Student: The target is a TNase-like domain-containing protein from Pseudohalioglobus lutimaris.

Target sequence: MRRSRKWPSRPGSTYVIRNRCSISKRKQKTAAPRLITPLKVAVLAAVFSIYQYATTGKISWITTVYESVESRVSGYASRPDAGWRKAADAIEDLGATREAVPTRFDITGKVVRVVDGDTLHVFEGEGVQTRIHLYGIDAPETDQPYYNGARDALALMVAGESVGVTVVDTDWTERTVGTVYLDGKSINLEMVRAGHAWWYRKQAQYDRPLQEAERQASLQKLGLWGNADPVPPWDWKRGKR

Starting minibinder: MLEEELRRFSFEELIRLSRRLGLPIVEEQARYVLRRGDLSRPSAKRLVAERILRNARRKGYSEEEIERIIRER

Co-folded model of the target and the binder:
Amino acid sequence: MRRSRKWPSRPGSTYVIRNRCSISKRKQKTAAPRLITPLKVAVLAAVFSIYQYATTGKISWITTVYESVESRVSGYASRPDAGWRKAADAIEDLGATREAVPTRFDITGKVVRVVDGDTLHVFEGEGVQTRIHLYGIDAPETDQPYYNGARDALALMVAGESVGVTVVDTDWTERTVGTVYLDGKSINLEMVRAGHAWWYRKQAQYDRPLQEAERQASLQKLGLWGNADPVPPWDWKRGKR
Amino acid sequence: MLEEELRRFSFEELIRLSRRLGLPIVEEQARYVLRRGDLSRPSAKRLVAERILRNARRKGYSEEEIERIIRER
Repeated sequence: MRRSRKWPSRPGSTYVIRNRCSISKRKQKTAAPRLITPLKVAVLAAVFSIYQYATTGKISWITTVYESVESRVSGYASRPDAGWRKAADAIEDLGATREAVPTRFDITGKVVRVVDGDTLHVFEGEGVQTRIHLYGIDAPETDQPYYNGARDALALMVAGESVGVTVVDTDWTERTVGTVYLDGKSINLEMVRAGHAWWYRKQAQYDRPLQEAERQASLQKLGLWGNADPVPPWDWKRGKR
Repeated sequence: MLEEELRRFSFEELIRLSRRLGLPIVEEQARYVLRRGDLSRPSAKRLVAERILRNARRKGYSEEEIERIIRER
């Protein structure tokens, strides 16, 4: 549990057993492509050898293996080297840039207020209203250029809609930090992708989808990136104008 | 397809479409954003069109029904 609750190393055994919807088995995004490259070279060598034996037509089980191997290798063996690299990159992109959509949410409710481009309020019913700060992004400050544009964009996306929130961090004093989902899409990611907020790498250092979304929005000069010298909010706060 | 067709609509046509589809929250938000003018007009139109389609589909409109309403203007 990565919550600000008590650590198990404290001398008391009365720590609450964490009921983690964030399953500790999140290690699915390993760098598997590196292992694939050596295997693919070995497969090509094996196919060459098998192809020589198959031309003799001596063993019927070789035909079954040949068909299985040929279907995998013929796409690689007949393609230029650029094609192989593109296929490897596409596989890595599927694993690295595809955002997993949660099946359950910590908070579900209607967005009743959009405060600015990275803060909103969710009403769960029965008087429960939670202020959500969008995880991993930072929107323009109140006196910063594009503040109203970012706020209006977020409001157009979610105001009055029922959303799901996955809580990443909870400050018991004031702030719930989370990812907001609507219709299977991360609103945090869409804000960055459309150029309405920055990726806040101090908070989300390893979030590849946010990093890539910011890079693409900047290259396409979307939203806030249409201005000549965009200054991130953390620099703006420090007076770097 | 429908997203591309709606991009050709004027902002006023999108507001009218949201009313015809029974989407009063979308209509009010579109009017508000239009009056402020802080969000660029192309960005605002795209977001309003996406919101119209999302909410119409959620209300149970089929793609054919939406397309018919769009054509009739």

All structures and outcomes here are model predictions, and none has been checked by experiment.

With the starting binder as the template, what does Q29F/R36M do?

Tutor: It is expected to reduce affinity sharply. Both positions are in the binder's third helix. Q29 only grazes the target's A155, L156 and A159, while R36 hydrogen-bonds to target N148 and forms a salt bridge with D152. Methionine can supply neither polar interaction, and phenylalanine adds bulk. The mutant has no reliable docked position, and this pair alone cannot tell us which mutation is responsible.

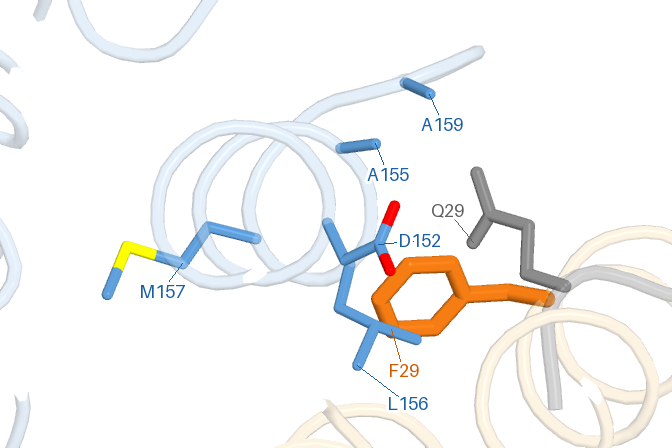
Q29F is overlaid on the template's pose near target D152, A155, L156 and A159, with the old side chain gray, the new one orange and target residues blue. Throughout, dashed lines are the polar contacts of just the one model drawn; the text counts only contacts that most of the models share.

Student: What about L39M/R51E?

Tutor: This mutant comes out far behind in the prediction. Binder L39, in a loop, rests against the target's G149 and A153. Binder R51, in the fourth helix, hydrogen-bonds to the backbone of target A155, L156 and A159 and pairs with E161. Glutamate would put a negative charge beside E161 and cannot donate those hydrogen bonds. That is a plausible reason why no convincing complex forms, but L39M may contribute too.

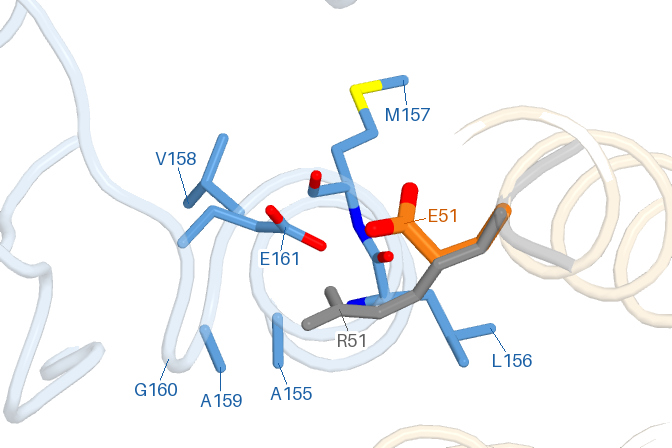
R51E is overlaid on the template's pose beside the target stretch from A155 to E161.

Student: And Q29M by itself?

Tutor: Predicted binding is greatly reduced, and the binder no longer docks with any certainty. The light touch of Q29 on target A155, L156 and A159 does little to explain so large an effect. Both mutants with a hydrophobic residue here fare badly, so a polar side chain may suit this edge of the interface. The template keeps its glutamine.

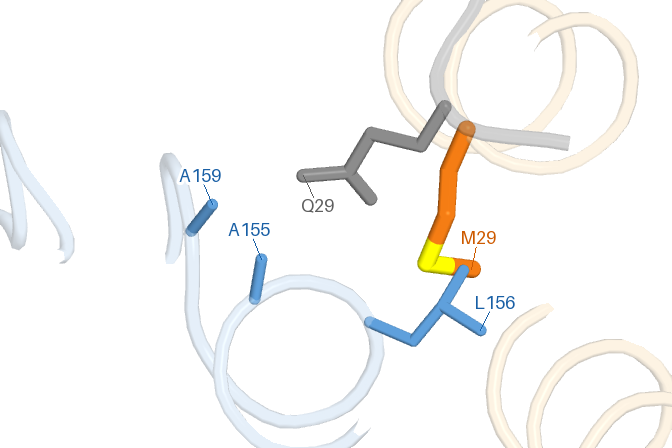
Q29M is overlaid on the template's pose near target A155, L156 and A159.

Student: How does R51M fare?

Tutor: It is expected to be a much weaker binder, with no dependable pose. Methionine could imitate the way the arginine's stem lies along target L156, but it has no charged tip for the target's backbone carbonyls or E161. I infer that this position needs hydrogen-bond donors and a positive charge, which glutamate also lacks.

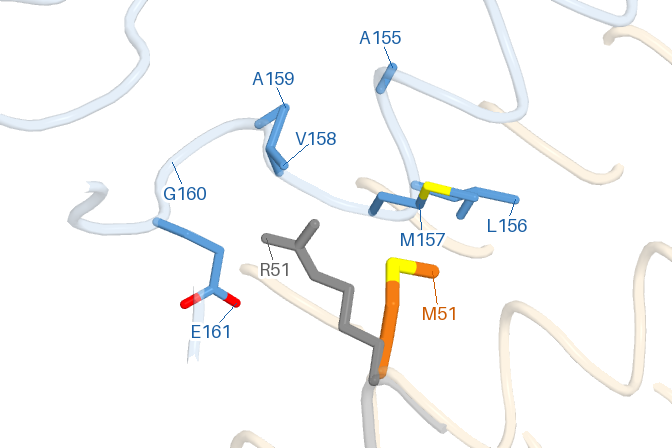
R51M is overlaid on the template's pose beside target L156, A159, E161 and their neighbors.

Student: What happens with R54L?

Tutor: The prediction puts it well behind the template. R54, also in the binder's fourth helix, lies against target L182 and D183 and makes a salt bridge with the latter. Leucine might suit L182, but it offers the aspartate no countercharge, which may be why the complex becomes uncertain.

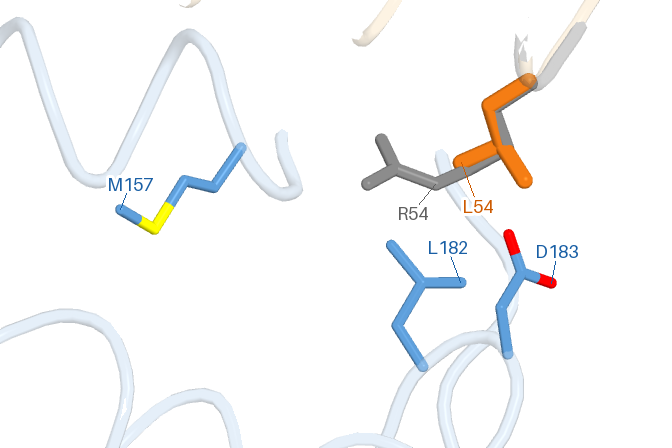
R54L is overlaid on the template's pose near target M157, L182 and D183.

Student: Does I25L change anything?

Tutor: Predicted binding is essentially unchanged. I25, in the binder's third helix, just brushes target A159. With leucine the pose shifts and this position has no consistent contact, so there seems to have been little to lose. The template stays as it is.

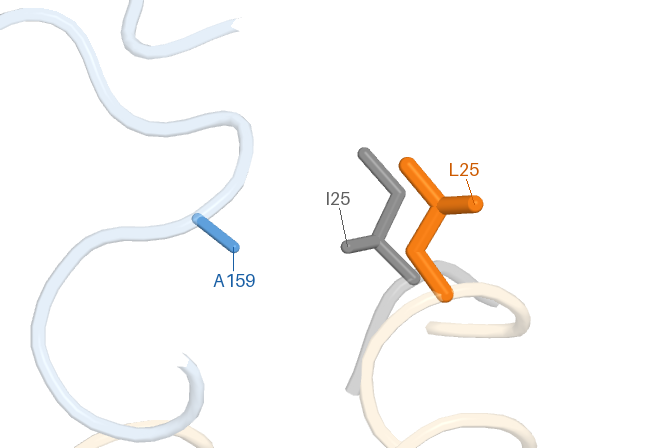
I25L is shown with target A159.

Student: What is the effect of L47S?

Tutor: A large drop in affinity is predicted. L47, in the binder's fourth helix, nestles against a hydrophobic patch made of target A153, L156 and M157. Serine is small and polar, so it would probably leave that patch uncovered, and the mutant finds no well-defined place on the target.

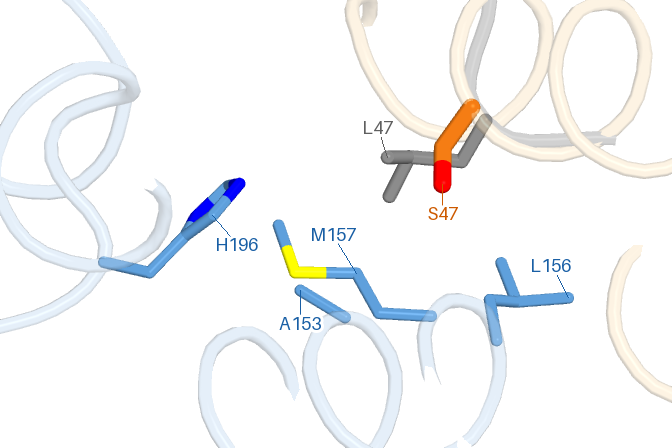
L47S is overlaid on the template's pose near target A153, L156, M157 and H196.

Student: How about R36N?

Tutor: It is expected to be a far weaker binder, without a trustworthy pose. Asparagine can form hydrogen bonds, but it is neutral and much shorter than arginine. It cannot keep the salt bridge to target D152 and may not reach N148. Polarity alone seems insufficient here; both length and charge may matter, and the earlier methionine lacked the charge too.

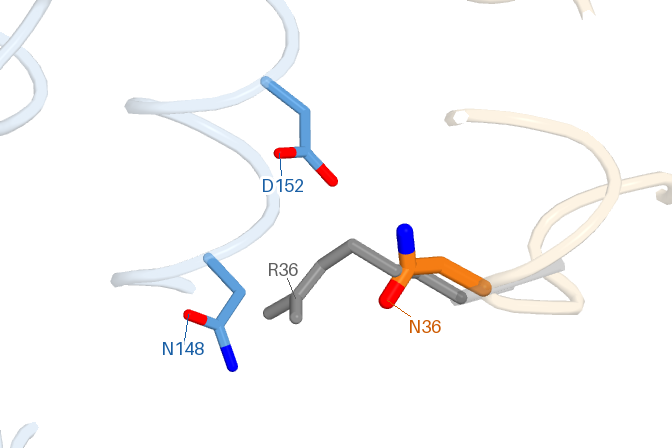
R36N is overlaid on the template's pose near target N148 and D152.

Student: What does S40P do?

Tutor: It is expected to enhance affinity. S40, in the binder loop between the third and fourth helices, has no lasting contact with the target, whereas proline sits against target Y146. Proline rings often pair well with aromatic side chains, and a stiffer loop might also help hold the binder's neighboring L39 in place. This mutant becomes the template.

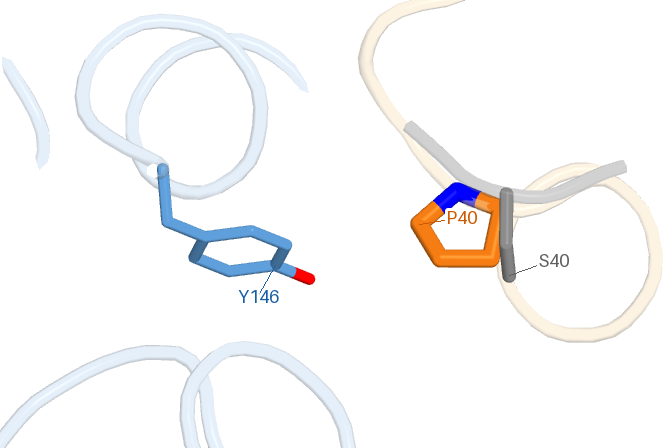
S40P is shown with target Y146.

Student: On that template, what about L39A?

Tutor: Predicted binding falls steeply, and the docking becomes unreliable. In this template, binder L39 lies across target G149, D152 and A153. Glycine and alanine leave room on a helix surface that a large side chain can fill, and the methyl group of A39 is probably too short to do so.

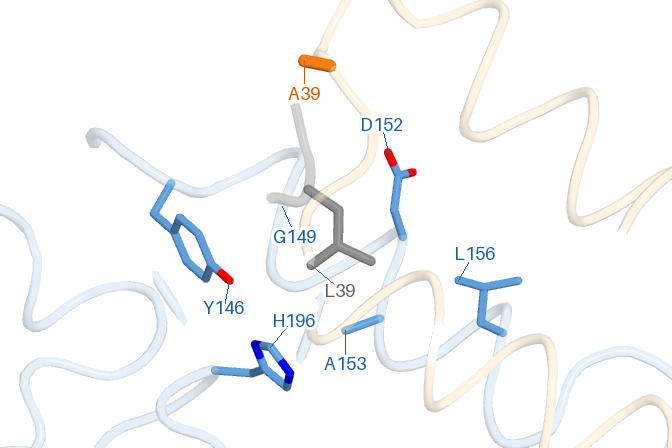
L39A is overlaid on the template's pose near target Y146, G149, D152 and A153.

Student: And R54L, now that P40 is present?

Tutor: It comes out behind in the prediction, though less drastically than before. This time the binder still docks, and leucine touches target L182 and D183 just as arginine does. What disappears is the salt bridge to D183. That suggests the charge is worth more than nonpolar contact alone, so the template keeps R54.

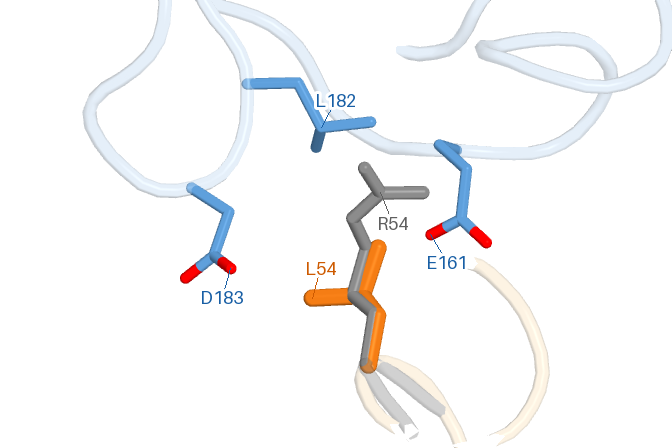
R54L is shown near target E161, L182 and D183, with the template laid onto the mutant's pose.

Student: What comes of L39N/R58K?

Tutor: The pair is expected to reduce affinity severely, leaving no credible pose. Asparagine puts a shorter, polar group where binder L39 covers target G149, D152 and A153. R58, in the binder's fourth helix, forms salt bridges with target E161 and D183; lysine keeps the charge but may span those acids less well. The L39A result makes position 39 a reasonable suspect, although the effects cannot be separated.

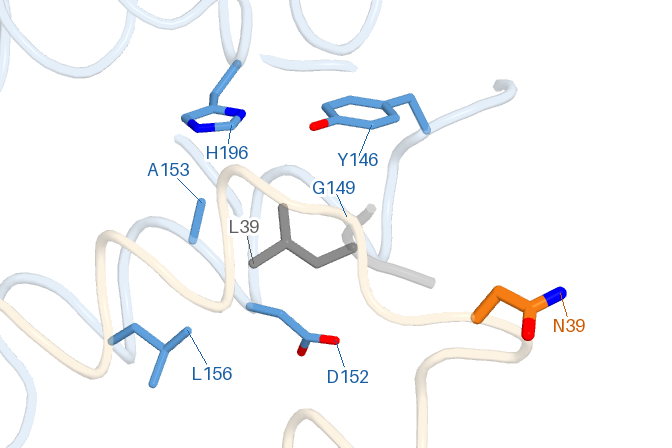
L39N is overlaid on the template's pose near target G149, D152, A153 and L156.

Student: How does L47M compare with the template?

Tutor: Predicted binding is reduced. Methionine meets the same target residues as leucine, A153, L156 and M157, so the contacts alone do not account for the loss. Perhaps the branched, less flexible leucine fits more snugly. Taken with the heavier loss for serine, this suggests that hydrophobicity matters most here and shape refines the fit.

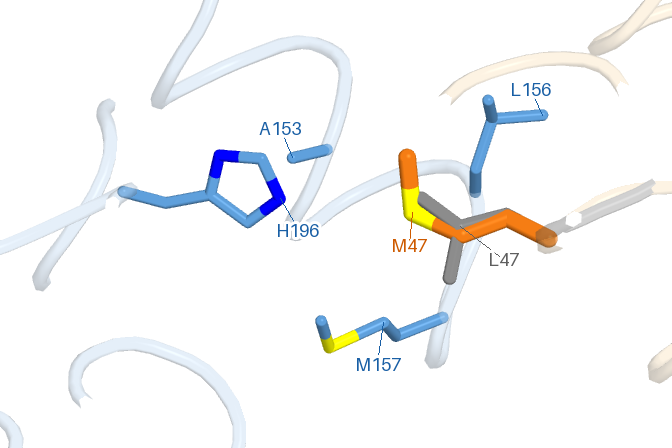
L47M is shown near target A153, L156, M157 and H196, with the template laid onto the mutant's pose.

Student: What about K59E?

Tutor: This mutant comes out ahead in the prediction and becomes the template. Position 59 is in the binder's fourth helix, and neither lysine nor glutamate holds a steady contact with the target. The pose shifts, but no direct interaction explains the gain. Reversing the charge might act at longer range or within the binder itself.

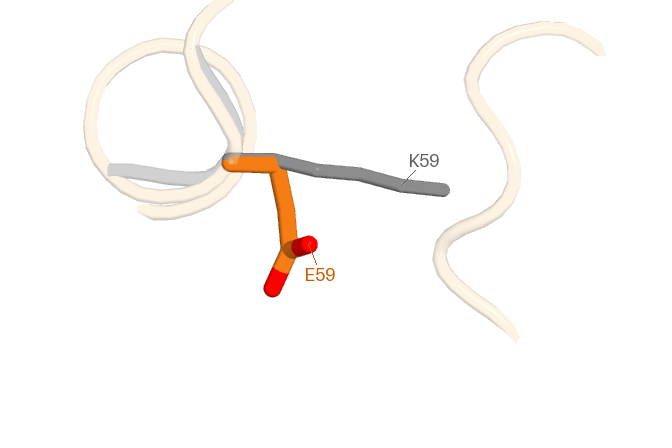
K59E is shown with the previous template laid onto the mutant's pose and no target residue near enough to draw.

Student: What does F9Y/N55H do on top of that?

Tutor: Predicted binding is improved, so both mutations are carried forward. Neither new side chain has a persistent target contact: position 9 is in a binder loop, and H55, in the fourth helix, gives up the faint touch that N55 has with target E161.

Instead, the pose shifts. Binder I25 settles against target A159, R51 reaches target M157, and R54 gains a salt bridge with target E161. Meanwhile, binder V48 leaves target L156, and R51 loses its hydrogen bond to the backbone of target A155. The new arrangement may account for the gain, but neither mutation can take the credit alone.

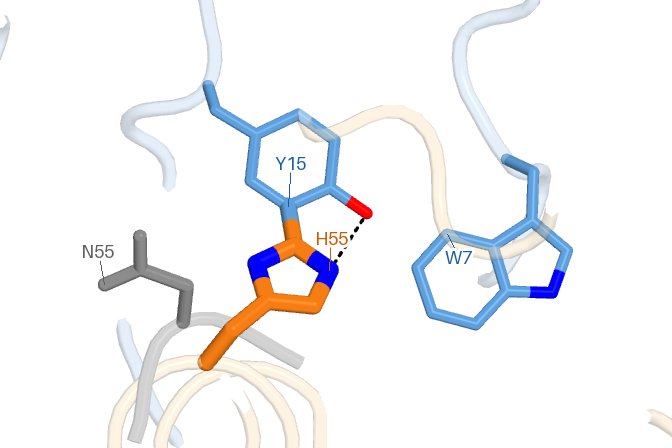
N55H is shown near target W7 and Y15, with the previous template laid onto the mutant's pose.

Student: How does E59W fare?

Tutor: It is expected to be a much weaker binder. In the current template, E59 lightly touches target R20. Tryptophan instead lies against target W7 and P8, the pose moves, and binder H55 gains a hydrogen bond to target E161. These added contacts do not explain the loss. Possibly the bulky ring draws the binder into a poorer position, or the negative charge is useful near R20. E59 stays.

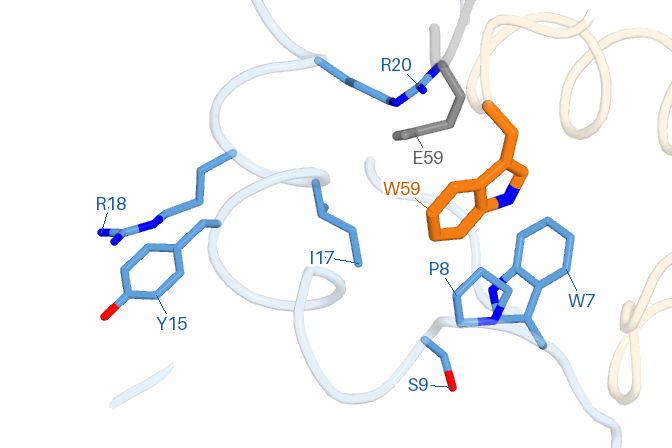
E59W is shown with target residues including W7, P8, Y15 and R20.

Student: And E65N?

Tutor: It comes out about level in the prediction. Position 65, in the binder's fifth helix, makes no stable target contact with either side chain. The pose shifts, and binder R36 no longer sits near the like-charged target R151, but this brings no clear benefit. The template keeps E65.

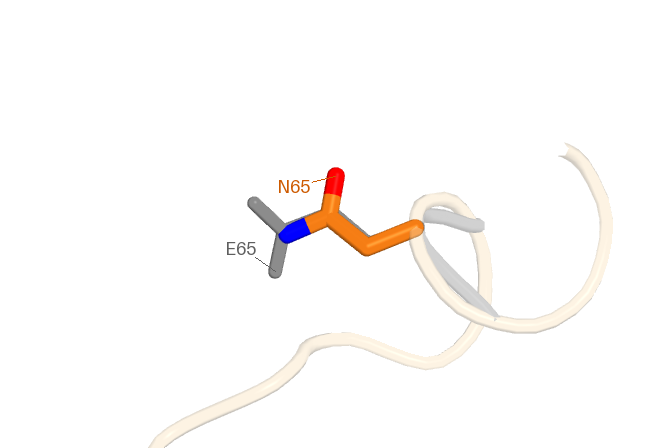
E65N is shown with the template laid onto the mutant's pose and no target residue near enough to draw.

Student: Which design is best overall?

Tutor: The one carrying F9Y/S40P/N55H/K59E. It is expected to be a much stronger binder than the starting design, and its interface is predicted with confidence.

Final sequence: MLEEELRRYSFEELIRLSRRLGLPIVEEQARYVLRRGDLPRPSAKRLVAERILRHARREGYSEEEIERIIRER

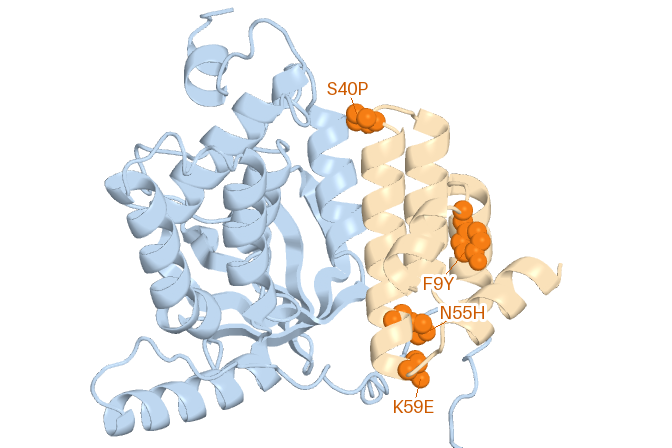
The final complex is shown with the target pale blue, the binder pale orange and the side chains that differ from the start as orange spheres.

Student: So what does this target want from a binder?

Tutor: The predictions favor hydrophobic cover for the target helix running from N148 to V158, with arginines reaching the acids around it. Binder L39 covers target G149, D152 and A153, and L47 covers A153, L156 and M157. Leucine is the best residue tried at both positions. Binder V33 adds contact with target D152 and L156, though it is never varied.

Among the arginines, binder R36 engages target N148 and D152, R51 engages E161 and the backbone of L156 and A159, and R54 and R58 both pair with E161 and D183. The case for R58 is less direct, since it is only changed together with L39.

Around this core, the predictions favor glutamine at binder position 29, proline at 40, glutamate at 59, and Y9 with H55 as a pair. They argue against shrinking the leucines, removing the arginines' charge, or adding hydrophobic side chains at 29 or 59, even where that creates new contacts.